The surface that this binder covered was a stretch of β-sheet and its adjoining loops on a PaaI family thioesterase from Nonomuraea typhae. The binder, a 90-residue minibinder, lay against it with two helices.

Here is the target: MTPEEGDAILRDYFAPWIQDLGLRVEEVGERHAVVRLPWSEALARAGGGLCGQAMMAAADTATVVAISSARGGFVPMTTVQQSTAFQRPVAGEDVLIHVRITKLGKTLAFSEITLTPDGATDPAAQASTVYAILG

And here is the starting design: SEQERQEDVLSYVDDLEWFFRWLRAQGIPELSEHAKEIVGWTLRRLLGTIKKVEDREVKEEVKEGLRALVREFPNYLSPFAEIVRQVLAQ

In silico complex, binder last:
């Protein structure tokens, strides 16, 4: 799968408000994806930091890109569980979302996600997801 | 193919083990309704597939894996006692 095909998945299979995040796929592989969340004032909470809701939605959405890449294209899937830890605020910076698939089974996929401001070495948030693969 | 069936039944058990370990690590003591649907669906696929597996050693490996899950995670598997019994009878 290519980053362009990943961007097509983001356009074709998600609600308009998810598409409004402006996520762009930068890398995809057999067990990973890198997705960019552009900074936007529309995503800032009171106090100016990137809202946690955008980070949770971006982590969940980027996981779909990674699983689709591992499967050679989009397949029906659904989120079963997500856990997200918020470690530091983000303001005025794009976020790189690194998804690593830790286990790709017949019916379940397990992923670890970091959300790191562009140019930083330490994540601002970390997530863990469980997806059911339906098709 | 028989090889695919063998791989599938082992994967279903392994998927459940990873999920239950993940839930326990998060401190989640019981399945949500959505998680019950997914676990139930996985167990029904396991049952339908293990019936068709020809290799007896693979069947026994799968059943022992499921017994181990019942022993370690009774809280997650107690809602599925009937389908678990059916798998173990294969």

The first helix ran from the target's loop around Lys106, across its nonpolar strand residues Val80, Leu108, Phe110 and Val130, and on to Gln81 and Ser83. The second reached target Thr79, Ala132 and Leu134. Nobody measured binding here, and every structure and outcome I describe was computed. Each mutant was built on the working design, the best one so far, and compared with it.

## Mutant 1

We begin with Asp14→Glu and Leu23→Phe, both in the binder's first helix. Asp14 had formed a salt bridge with target Lys103, and Leu23 had rested on target Gln81. Predicted binding worsened.

Glu14 kept the bridge and Phe23 added target Val80, but binder Trp22 lost its hydrogen bond to target Ser128. The bulkier ring may have disturbed its neighbor, though the pairing left the cause open.

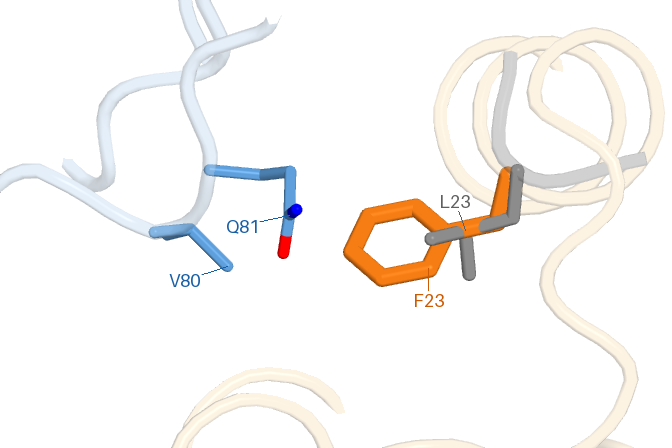
Leu23→Phe near target Val80 and Gln81, with the old side chain gray, the new one orange and target residues blue. Here and below, any dashes link polar atoms that lie close in one sampled model; some don't hold up in repeat predictions, and the text doesn't count them.

## Mutant 2

Asp14→Trp removed the partner of target Lys103, and Gln26→Lys replaced a hydrogen bond to target Ser83. Modelled affinity roughly matched the working design's.

Trp14 only grazed Lys103, Lys26 leaned on Ser83, and binder Trp22 again let go of target Ser128. None of those polar links seemed indispensable, perhaps because water can satisfy such groups too.

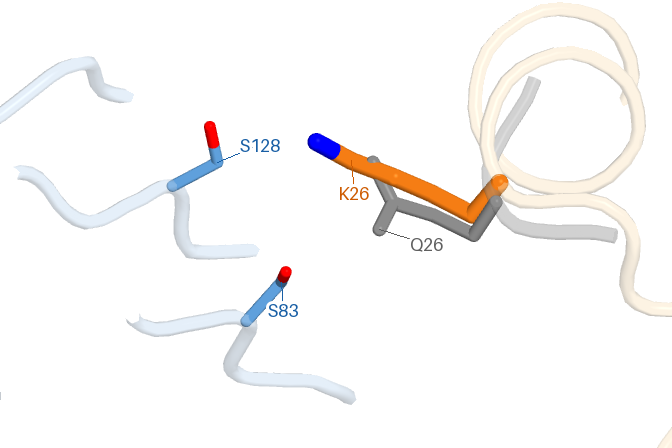
Gln26→Lys with target Ser83 and Ser128.

## Mutant 3

Ser11→Leu took away a hydroxyl that had bonded to the backbone of target Lys106. One would have expected this mutant to bind about as tightly as the working design.

Leu11 lay against that same lysine, so nonpolar contact may have made up for the hydrogen bond.

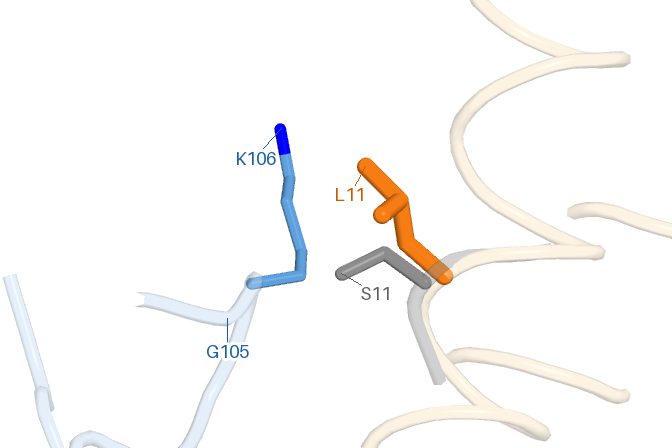
Ser11→Leu beside target Gly105 and Lys106.

## Mutant 4

Next came Asp8→Glu and Phe19→Leu. Asp8 had made a salt bridge with target Lys106, while Phe19 had covered target Val80, Leu108, Phe110 and Val130. With these mutations, computed affinity fell.

Glu8 touched the lysine without bridging to it, Leu19 reached only Leu108, and the bond from binder Trp22 to target Ser128 disappeared. Lost charge pairing or thinner packing could have been responsible.

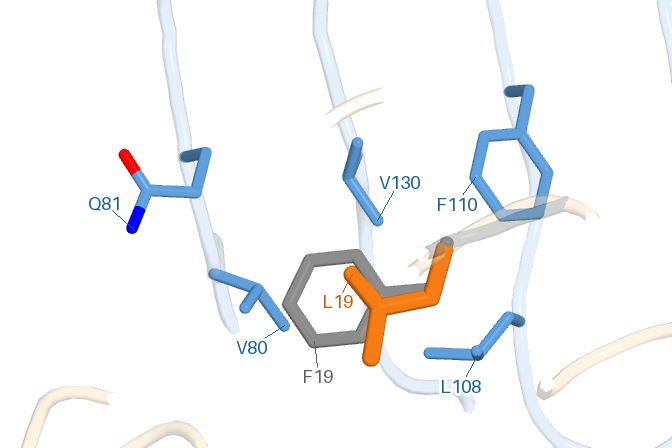
Phe19→Leu with target Val80, Gln81, Leu108, Phe110 and Val130.

## Mutant 5

This mutant combined Asp15→Glu with Arg45→Glu. Asp15 had bridged to target Lys103 and hydrogen-bonded to the target's Thr107 and the backbone of Lys106 through Leu108. Arg45, in the second helix, had brushed target Thr107 and Leu134. The pair was a neutral change for predicted binding.

Glu15 gave up the bridge but kept the loop bonds, and Glu45 made no lasting contact. Binder Asp8 and Ser11 loosened on target Lys106. A carboxylate facing the loop's backbone amides was probably what counted.

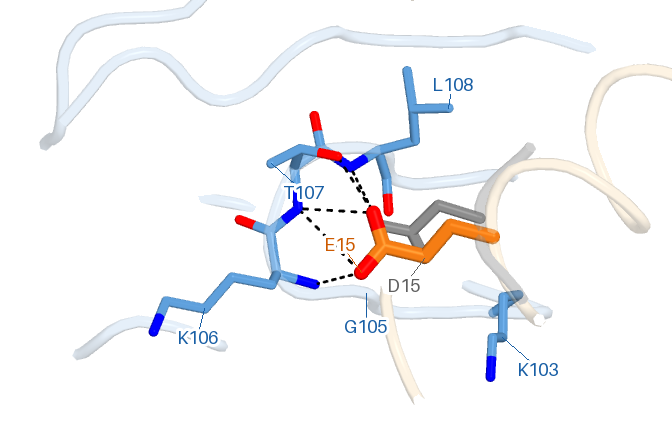
Asp15→Glu with target Lys103 and Gly105 through Leu108.

## Mutant 6

Ser11→Asn and His34→Asn each replaced a hydrogen bond to target backbone, at Lys106 for the first helix and Thr79 for the second. Binding worsened in the model.

Both asparagines merely skimmed the target. Since leucine had been tolerated at position 11, I suspected the loss of His34, but it was never changed alone.

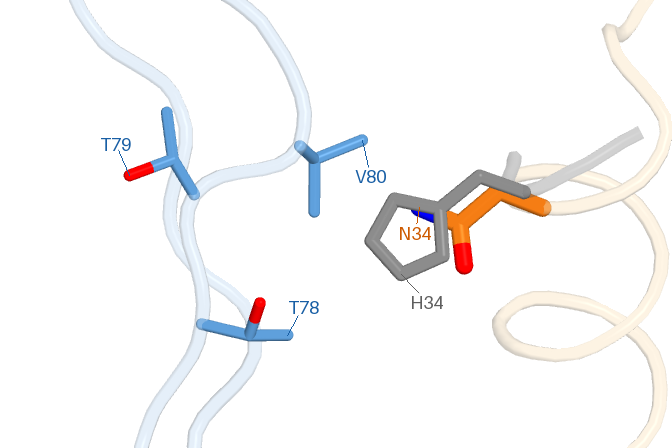
His34→Asn near target Thr78, Thr79 and Val80.

## Mutant 7

Ser11→Val and Asp14→Val replaced the polar partners of the target's Lys106 backbone and Lys103 side chain. Predicted affinity decreased relative to the working design.

Val11 sat against target Gly105 and Lys106, Val14 hardly reached Lys103, and binder Asp15 lost its bond to target Leu108. Valine branches close to the backbone and suits helices poorly, so two of them may have unsettled this stretch.

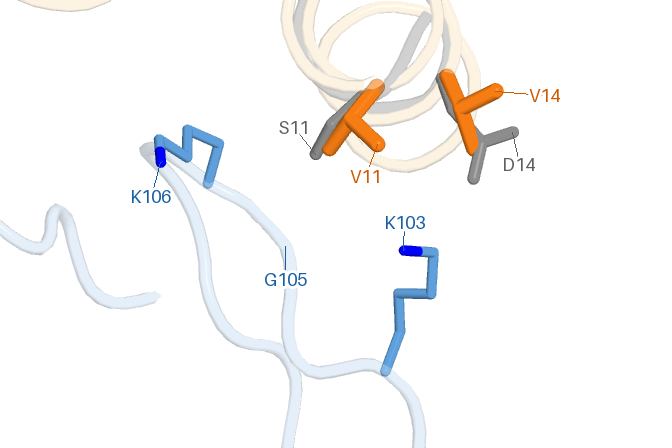
Ser11→Val and Asp14→Val with target Lys103, Gly105 and Lys106.

## Mutant 8

Ser11→Ala simply deleted the hydroxyl that had bonded to target Lys106. The mutant was expected to bind about as well as the working design.

Ala11 scarcely met the lysine. Binder Asp15 lost its links to target Lys103 and Leu108, and binder Trp22 its bond to target Ser128. The contacts did not explain why this cost so little, but the serine appeared optional.

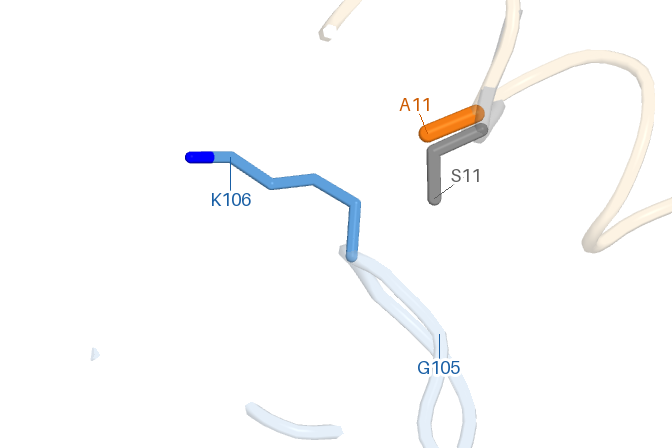
Ser11→Ala beside target Gly105 and Lys106.

## Mutant 9

Arg45→Pro changed a second-helix residue that had only fringed target Thr107 and Leu134. Modelled affinity fell sharply.

Pro45 made no stable contact, and although binder Ile38 gained target Val80, the first helix lost links to target Gln81, Leu108 and Ser128. Glutamate had been tolerated here, so the likely trouble was the backbone: proline lacks the amide hydrogen that a helix relies on.

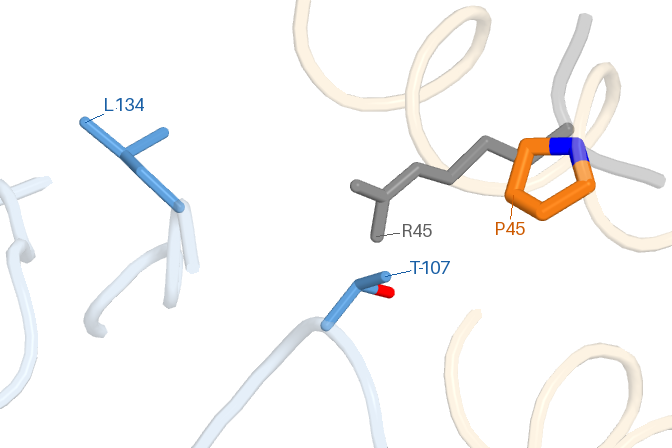
Arg45→Pro near target Thr107 and Leu134.

## Mutant 10

Leu23→Ala trimmed the side chain that had rested on target Gln81. This was a downgrade for predicted binding.

Ala23 no longer reached the target. Binder Ile38 picked up target Val80, while first-helix contacts with target Lys106, Leu108 and Ser128 dropped away. Such scattered effects suggested that the leucine helped seat the whole helix.

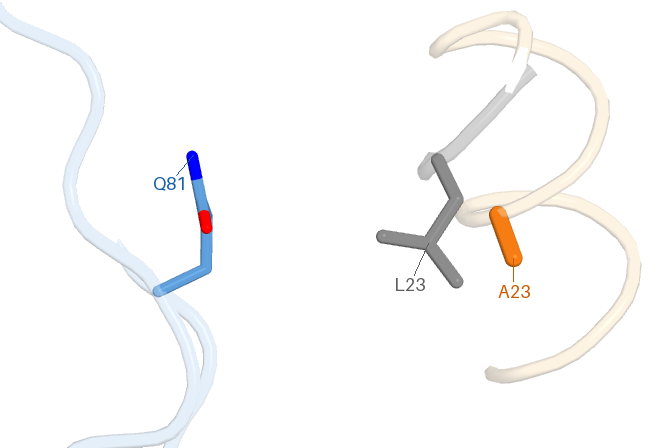
Leu23→Ala opposite target Gln81.

## Mutant 11

Trp18→Glu and Phe19→Leu removed adjacent aromatic rings. Trp18 had lain on target Thr102, Lys103 and Phe110, and Phe19 on the nonpolar patch beside it. Computed binding worsened.

Glu18 lost Thr102, and Leu19 held only target Leu108 and Phe110. Binder His34 gained target Thr78, but the Lys103 salt bridge from binder Asp14 and the Ser128 bond from binder Trp22 broke. A charge was plausibly a poor cover for Phe110, though the leucine may have contributed.

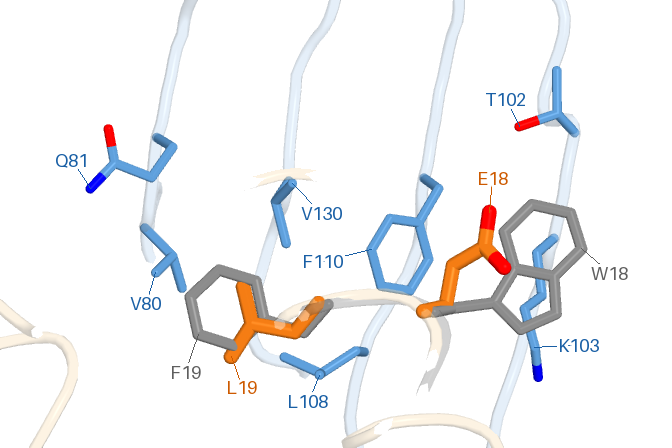
Trp18→Glu and Phe19→Leu with target Val80, Gln81, Thr102, Lys103, Leu108, Phe110 and Val130.

## Mutant 12

Here Phe19→Leu, on the nonpolar patch, was paired with Arg45→Leu, at the margin by target Thr107 and Leu134. Predicted affinity stayed level with the working design's.

Leu19 contacted target Leu108 and Phe110, and Leu45 just brushed Thr107. A smaller hydrophobic residue could apparently serve at position 19. Either the partner mutations had mattered in the earlier Leu19 mutants, or Leu45 offset a cost here.

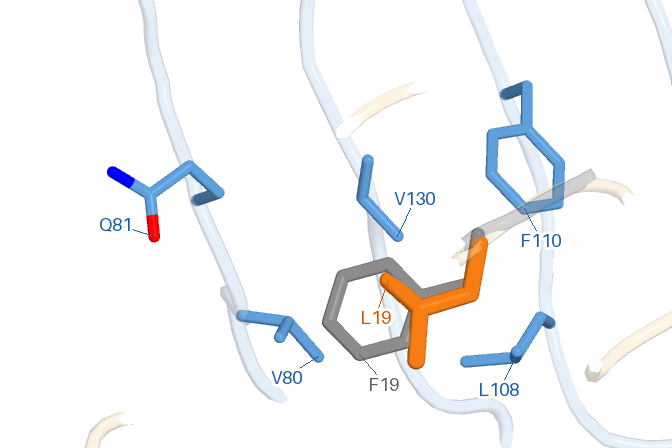
Phe19→Leu with target Val80, Gln81, Leu108, Phe110 and Val130.

## Mutant 13

Phe19→Ser and Leu23→Ile altered the residues over the nonpolar patch and target Gln81. One would have expected this mutant to bind far more weakly.

The model could not place the binder with confidence, so there were no contacts to read. A small polar serine probably left the patch uncovered, with isoleucine perhaps adding to the damage.

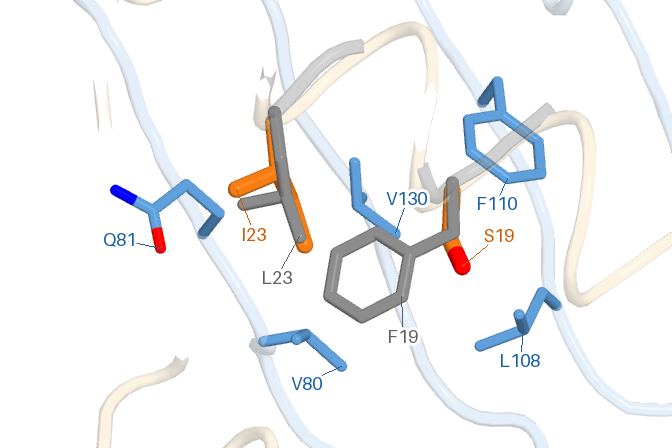
Phe19→Ser and Leu23→Ile with target Val80, Gln81, Leu108, Phe110 and Val130.

## Mutant 14

Asp15→Glu lengthened the acid that gripped the target's Lys106 loop, and Phe19→Met replaced the ring on the nonpolar patch. Modelled affinity held steady.

Glu15 again kept the loop bonds without bridging to target Lys103, and Met19 touched target Leu108 and Phe110. Binder Asp8 and Ser11 loosened on target Lys106, while binder Trp22, His34 and Ile38 gained target Thr129, Thr78 and Val80, respectively. Keeping an acid and a hydrophobe in place seemed to be enough.

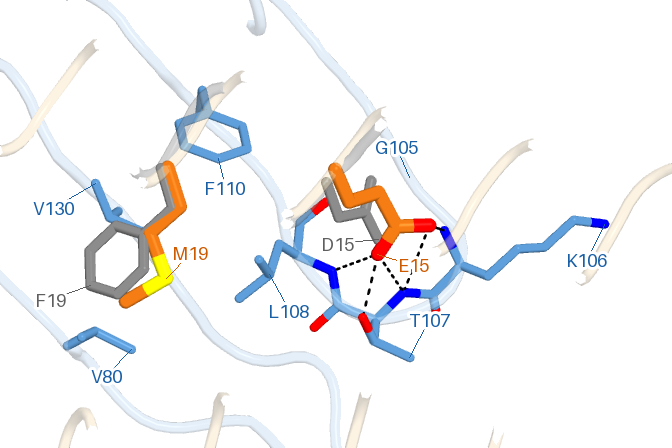
Asp15→Glu and Phe19→Met with target Val80, Gly105 through Leu108, Phe110 and Val130.

## Mutant 15

Leu23→Ile came with Ile28→Thr, in a binder loop. Leu23 had rested on target Gln81, which Ile28 had lightly touched. The pair amounted to a downgrade in computed binding.

Neither new residue held the target. Binder Ile38 gained target Val80, but binder Phe19 slipped off target Phe110 and Val130, and binder Asp15 lost its bond to target Leu108. Leucine's shape may have mattered, although Thr28 could have shared the blame.

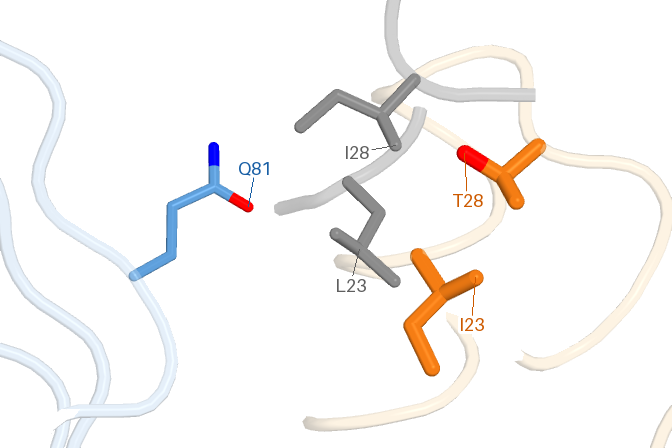
Leu23→Ile and Ile28→Thr near target Gln81.

## Mutant 16

Asp14→Glu, at the salt bridge to target Lys103, was joined by Trp22→Tyr. Trp22 had covered target Gln81, Phe110, Ser128 and Val130 and hydrogen-bonded to the serine. Predicted binding improved, and this became the working design.

Glu14 kept the bridge. Tyr22 retained those contacts except Phe110, and binder Leu23 came off Gln81. The contact changes offered no clear explanation. Tyrosine's smaller ring and hydroxyl may have suited this partly polar spot, but neither mutation was tested alone.

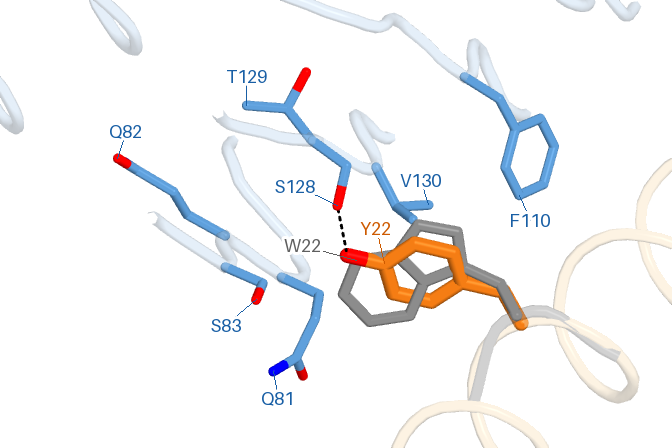
Trp22→Tyr with target Gln81, Gln82, Ser83, Phe110, Ser128, Thr129 and Val130.

## Mutant 17

On that background, Thr42→Ile changed a second-helix residue that had touched and hydrogen-bonded to target Thr107. Predicted affinity increased, and the mutation was kept.

Ile42 gave up the bond but packed against both Thr107 and target Leu108, and binder Glu14 settled against target Lys103. Extending nonpolar cover to Leu108 was probably worth more than the hydroxyl.

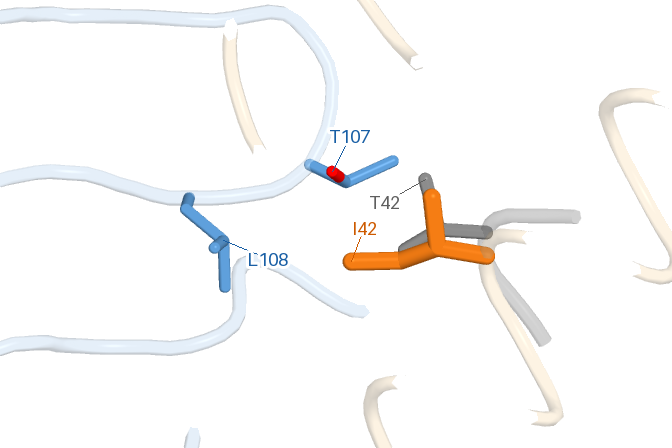
Thr42→Ile with target Thr107 and Leu108.

## What this target wanted

The best design carried Asp14→Glu, Trp22→Tyr and Thr42→Ile. It was predicted to bind far better than the start, with a confidently modelled interface.

Here is its sequence: SEQERQEDVLSYVEDLEWFFRYLRAQGIPELSEHAKEIVGWILRRLLGTIKKVEDREVKEEVKEGLRALVREFPNYLSPFAEIVRQVLAQ

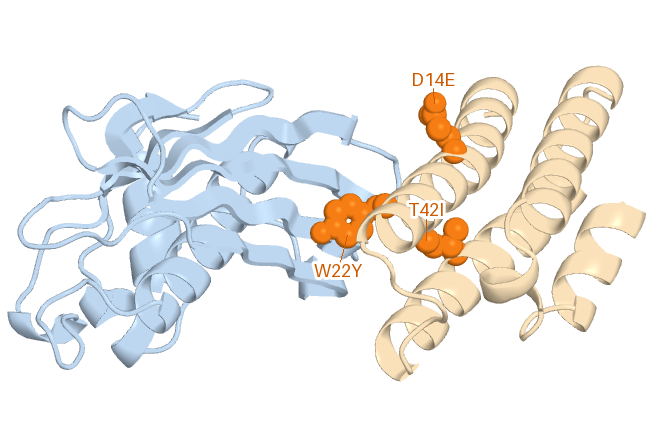
The final complex, with the target pale blue, the binder pale orange and side chains that differ from the start as orange spheres.

The predictions favored a hydrophobic center on the binder. That meant phenylalanine at 19 over target Val80, Leu108, Phe110 and Val130, with leucine or methionine passable in some combinations, Trp18 beside it, and isoleucine at 42 against target Thr107 and Leu108. Leucine was preferred at 23, even though it ended without firm target contact.

Around that center, they favored a carboxylate at 15 for the target's Lys106 loop, and Tyr22 at target Ser128 together with Glu14 at target Lys103. Binder Asp8 and His34 looked worth keeping, on evidence from paired mutations only. Positions 11, 26 and 45 allowed some variety.

They argued against proline in the second helix, paired valines at 11 and 14, shrinking Leu23, and polar or charged replacements for the rings at 18 and 19.